# Mutations in a minibinder against an Actinomycetes glutathione peroxidase

Target, glutathione peroxidase from an Actinomycetes bacterium: MSIPNVELTMLNGSKANFADFAGKAILVVNVASRCGLTPQYEALEALQKKYGARGFTVLGVPSGQFMQELKANDDIAEYCSTTWGVTFPMTEKTPVNGRGRHALYKELVKTKDSMGLAGPIMWNFEKFLVLPNGKIHRFRPQTQPDAPEIVALIEANLAS

Starting binder, 64 residues: GKLTKEQLRMAKFSEEKIKKFKRMLKQALKEGSDEETIKKIKQIIKIHKWFRKKFKKYFKKVLQ

The predicted pose of the binder on its target:
Amino acid sequence: MSIPNVELTMLNGSKANFADFAGKAILVVNVASRCGLTPQYEALEALQKKYGARGFTVLGVPSGQFMQELKANDDIAEYCSTTWGVTFPMTEKTPVNGRGRHALYKELVKTKDSMGLAGPIMWNFEKFLVLPNGKIHRFRPQTQPDAPEIVALIEANLAS
Amino acid sequence: GKLTKEQLRMAKFSEEKIKKFKRMLKQALKEGSDEETIKKIKQIIKIHKWFRKKFKKYFKKVLQ
């Protein structure tokens, strides 16, 4: 299955397309700077460092919809860089729920989690692992980015 | 069937968010907070009521 052909605006203002990540395993995570789950940034960056040269990337998607994100994209960029050393790609601040949600999330929310539930993004740090074959796995906010099942899926889908 | 540890944890999380954001909504309405703020609070409550409904069996046990 082909990866969604949807436009992205990156945190630095540059334009990209989600299809630019084709061929990689992509861990898409909605994030927020003032959330109690921000320690997950450390594990996300560790995954990026470990697998990033081997056909994997994190894609961070900041959202203000849970009322825990900074107002300005520049402040988000500074926080992620200085506090967590984030090097993985991040989009601009983006709606992930509701009628105005980004086209990427209109597609992602169709994915069922391990309980068989699709539907809205539950909270900050919800995860979608988009595999090169087009299969998508969904993990709710409390699942750590380096949970054994996530790592196993990444390793099974690295570029040869 | 029986809910897993993760399903129970999610059910408790959703109940906590409903309680917190209902209190926050009351305060925001008293203070005359802007429409966008009220809308975000209401949206969060709605999402977690949806999750609570999905885990209705476990919420009844947890609330005892």

The site consists mostly of target loops, including the stretch from Asp113 to Trp123, with Phe66, Met67, Arg140 and Gln142 nearby. The binder meets it with two helices. All structures and binding outcomes described here are computed, not measured. Each variant is made from, and compared with, the working design, initially the starting binder.

## I44F

I44F, in binder helix 2, is predicted to destabilize the complex greatly. Ile44 rests against the target's Phe66, Met67 and Trp123. The phenylalanine variant cannot be placed reliably, so its contacts offer no explanation.

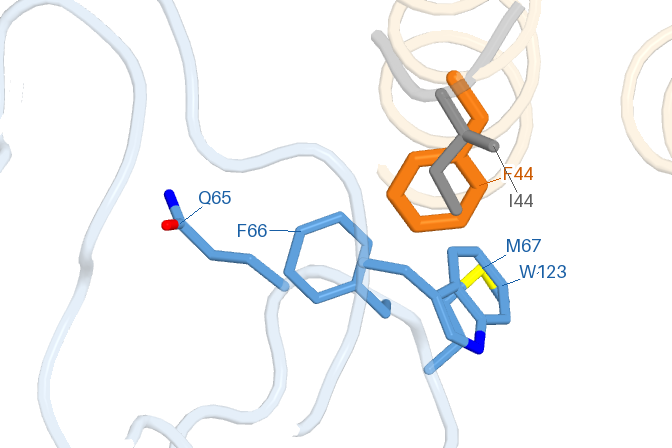
I44F near target Phe66, Met67 and Trp123, with the old side chain gray, the new one orange and target residues blue. Here and below, any dashes link polar atoms that lie close in one sampled model; the discussion ignores those that don't recur across predictions.

## F51E

F51E, also in helix 2, scores far below the working design. Phe51 lies against the target's Pro120, Met122 and Arg140, whereas glutamate only grazes them. A charge complementary to arginine apparently cannot replace the ring's nonpolar surface.

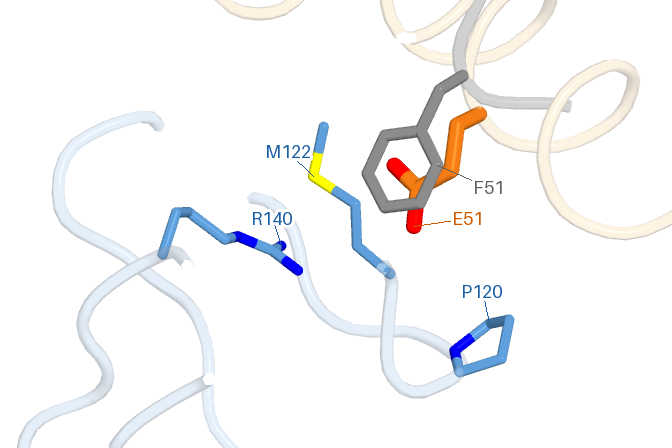
F51E with target Pro120, Met122 and Arg140.

## I44L

With I44L, the modelled interaction gets weaker. Leucine keeps the target's Phe66 and Met67 but loses Trp123, and binder Ile47 loses target Pro120. Since leucine and isoleucine are isomers, side-chain shape probably matters here.

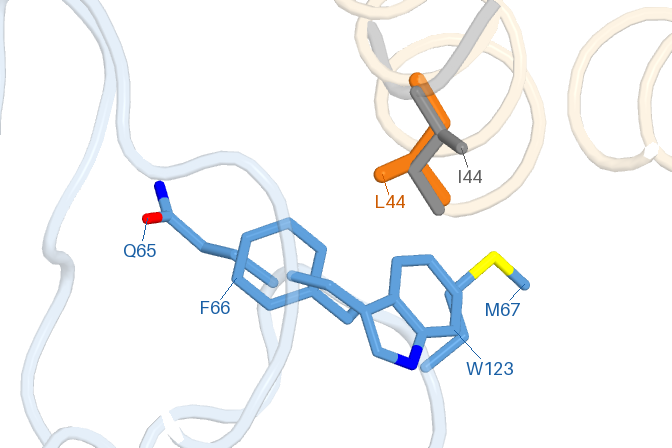
I44L with target Phe66, Met67 and Trp123.

## H48Q and F51V

The helix 2 pair H48Q and F51V is predicted to bind worse. Gln48 preserves histidine's hydrogen bond to the backbone of target Met122, though not its packing. Val51 reaches Met122 but gives up the target's Pro120 and Arg140. Losing the large ring is a plausible cause, but neither mutation is isolated.

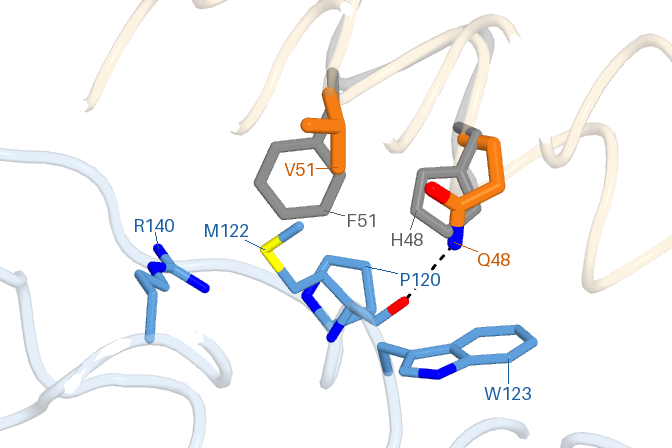
H48Q and F51V with target Pro120, Met122, Trp123 and Arg140.

## F51Y

F51Y is predicted to stabilize the complex and becomes the working design. The ring keeps target Met122 and exchanges Pro120 and Arg140 for Met115 and Leu117. In helix 1, binder Gln7 gains a hydrogen bond to target Ser114. Tyrosine retains an aromatic face and adds a hydroxyl, which may suit a site mixing nonpolar side chains with exposed backbone, although it makes no hydrogen bond to the target in this model.

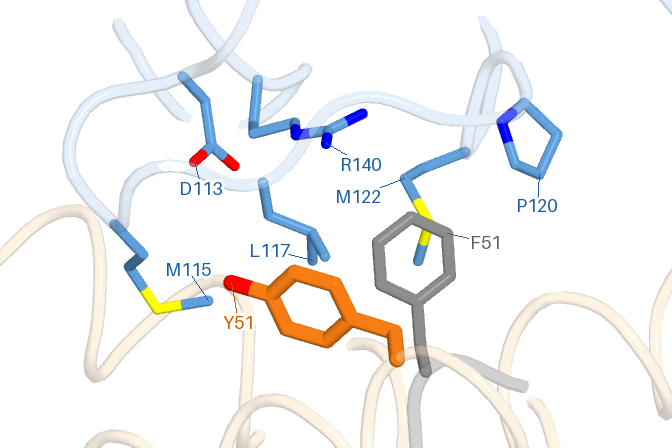
F51Y with target Met115, Leu117, Pro120, Met122 and Arg140.

## H48Y

H48Y is predicted to be deleterious. Like histidine, Tyr48 touches target Met122 and hydrogen-bonds to its backbone. Further away, binder Glu6 and Gln7 lose target Thr143 and Ser114, respectively. The larger ring may shift the binder, but the local contacts do not explain the result.

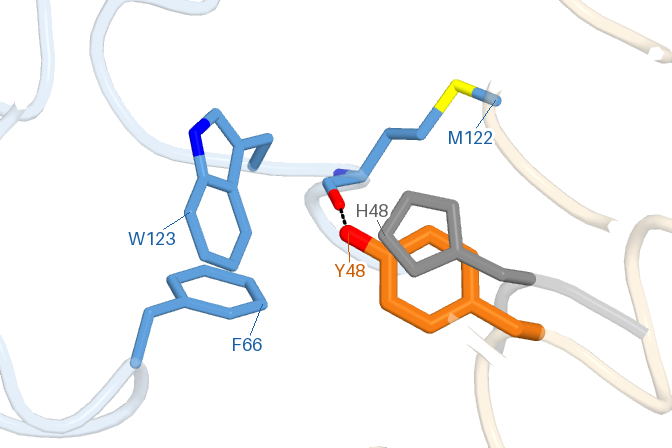
H48Y with target Phe66, Met122 and Trp123.

## F13Y and F21M

Combining F13Y and F21M in helix 1 makes the modelled interaction much weaker. Both original rings contact target Trp123, as do their replacements, while position 13 trades target Gln142 for Met122. Binder Tyr51 gains hydrogen bonds to the target backbone, evidently without compensating. Phenylalanine may fit better around the tryptophan, but the loss cannot be assigned to either position.

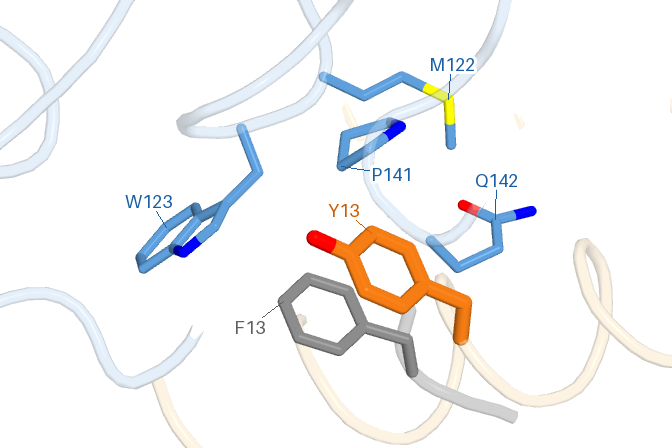
F13Y with target Met122, Trp123 and Gln142.

## R9S and Y51L

The variant carrying R9S and Y51L scores below the working design. In helix 1, the short Ser9 scarcely reaches target Gln142, which arginine contacts. Leu51 retains target Met122 but not Met115 or Leu117. Both mutations shrink the contact surface, and either could be responsible.

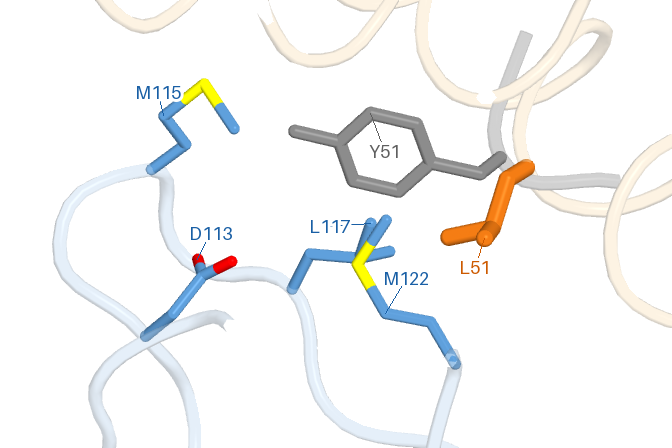
Y51L with target Met115, Leu117 and Met122.

## E6M

E6M, near the start of helix 1, is predicted to be neutral and is not kept. Glu6 touches target Thr143, whereas methionine brushes Ser114 and Met115. Small gains and losses elsewhere may cancel, and the Thr143 contact seems dispensable.

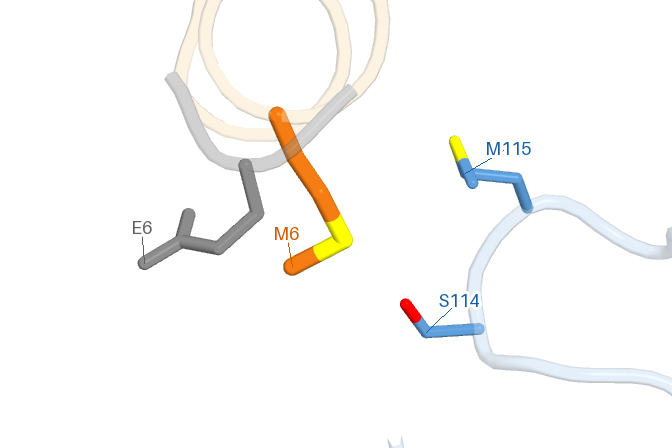
E6M with target Ser114 and Met115, the old binder superimposed on the new pose.

## I44W

I44W is predicted to bind worse. Tryptophan retains the target's Phe66, Met67 and Trp123, but binder Ile41 loses target Met67 and binder Trp50 loses target Gly119. The indole may displace helix 2. However, the smaller phenylalanine has the larger predicted penalty, so bulk alone cannot explain this position.

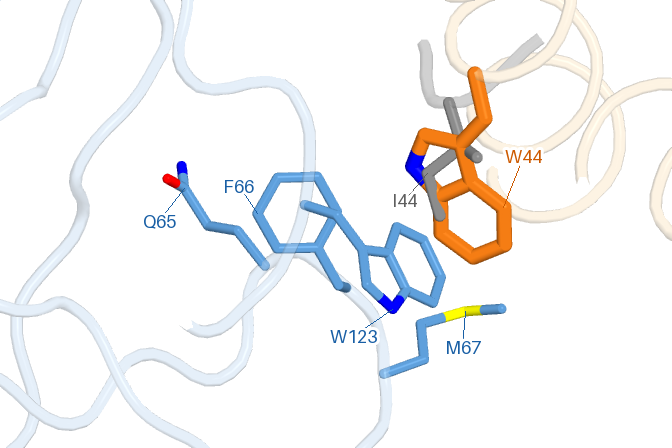
I44W with target Phe66, Met67 and Trp123.

## Q7H and Y51H

Together, Q7H and Y51H are predicted to destabilize the complex. His7 stays against target Met115 but lacks glutamine's hydrogen bond to Ser114. His51 holds target Met122 while losing Met115 and Leu117. A smaller, more polar ring may cover this patch poorly, though the two effects are not separated.

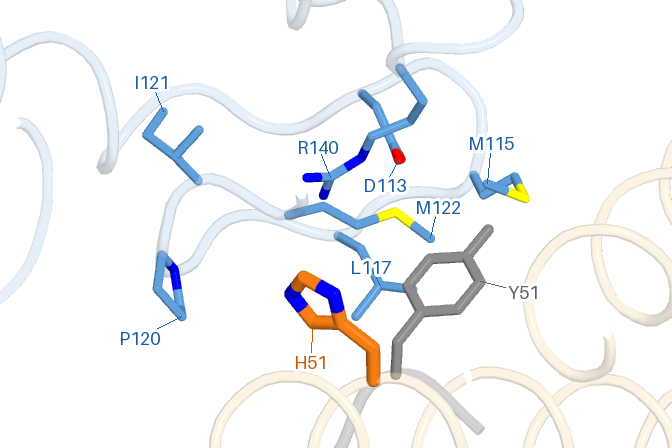
Y51H with target Met115, Leu117 and Met122.

## Y51M

Y51M weakens the modelled interaction. Methionine keeps target Met122 and loses Met115 and Leu117, as leucine and histidine do. Because this mutation is made alone, it more directly suggests that a flexible nonpolar chain cannot replace tyrosine's broad ring.

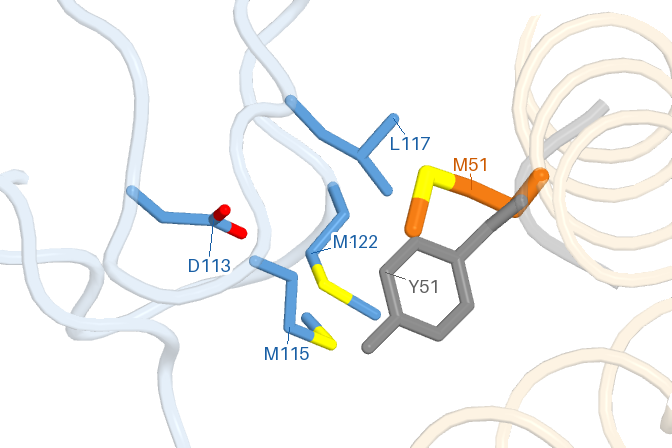
Y51M with target Met115, Leu117 and Met122.

## Q7E and H48Q

The pair Q7E and H48Q scores above the working design, and both mutations are carried forward. Glu7 remains against target Met115 without the Ser114 hydrogen bond. Gln48 keeps the bond to the backbone of target Met122 but loses histidine's packing. Meanwhile, binder Phe13 gains target Met122, Ile47 gains target Asn97, and Tyr51 hydrogen-bonds to the backbone of target Ala118.

The benefit may come from this resettling, and neither mutation can be credited alone. The earlier setback with H48Q and F51V therefore need not mean that glutamine is unsuitable.

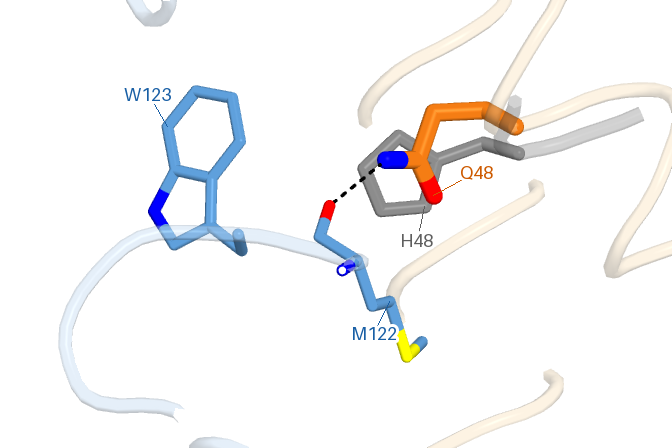
H48Q with target Met122 and Trp123.

## K19E

K19E, in helix 1, scores about level with the working design and is not adopted. Neither side chain makes a persistent target contact, which probably explains why reversing the charge matters so little.

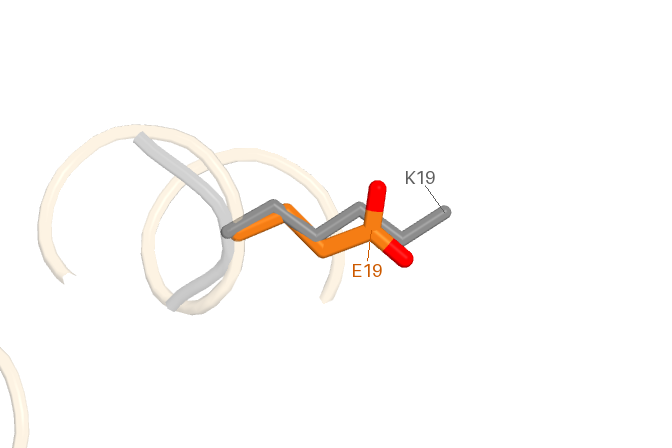
K19E, with no target residue close enough to draw.

## K39N

K39N, in helix 2, leaves the modelled interaction essentially unchanged and is set aside. Neither lysine nor asparagine engages the target steadily here.

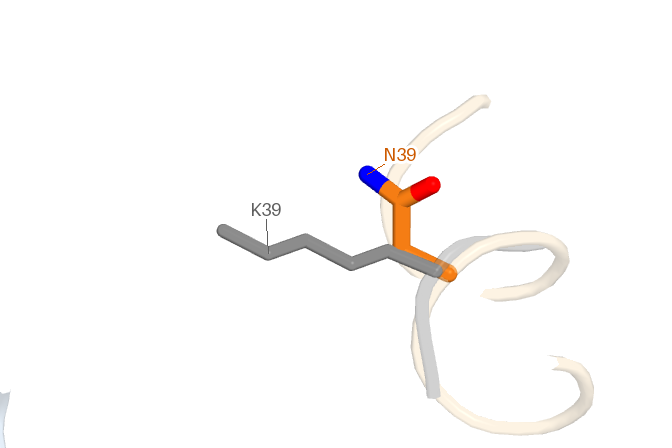
K39N, with no target residue within drawing range.

## K39N and K40Q

K39N combined with K40Q is predicted to be neutral, and neither is retained. Position 39 still has no steady contact, while Gln40 lies against target Met67 as lysine does. That contact probably relies on the side chain's methylene groups more than its charge.

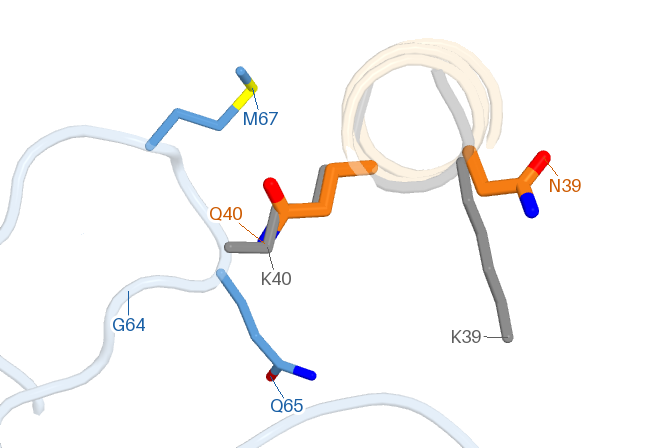
K39N and K40Q with target Gly64, Gln65 and Met67.

## The final design

Best design overall: GKLTKEELRMAKFSEEKIKKFKRMLKQALKEGSDEETIKKIKQIIKIQKWYRKKFKKYFKKVLQ

This design carries Q7E, H48Q and F51Y. It is predicted to bind better than the starting binder, and its interface is modelled with confidence. In this model, binder Tyr51 contacts the target's Pro120, Met122 and Arg140, and hydrogen-bonds to Arg138, Arg140 and the backbone of Ala118 and Pro120. Its partners thus vary between models of different variants.

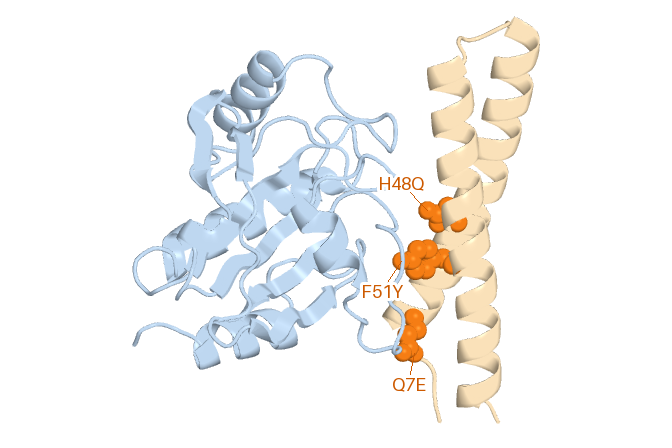
The final complex, with the target pale blue, the binder pale orange and side chains that differ from the start as orange spheres.

## What the predictions favor at this site

The predictions favor a largely nonpolar binder face with a few hydrogen-bonding groups. Binder position 51, beside target Met122, does best with tyrosine, ahead of phenylalanine. Glutamate and methionine are unfavorable there, as are the paired variants containing valine, leucine or histidine. Position 44, against target Phe66 and Met67, favors isoleucine over leucine, phenylalanine and tryptophan.

At binder position 48, glutamine or histidine can bond to the backbone of target Met122, with glutamine favored when accompanied by Glu7. Tyrosine makes that bond too but is best avoided. Binder Phe13 and Phe21, against target Trp123, are best kept, since replacing them together carries a large predicted cost.

Binder Met10, Ile47, Trp50 and Phe55 add nonpolar contacts along the target's Met115 to Met122 loop, but alternatives are untested. Binder positions 6, 19, 39 and 40 tolerate the mutations tried, with no predicted gain.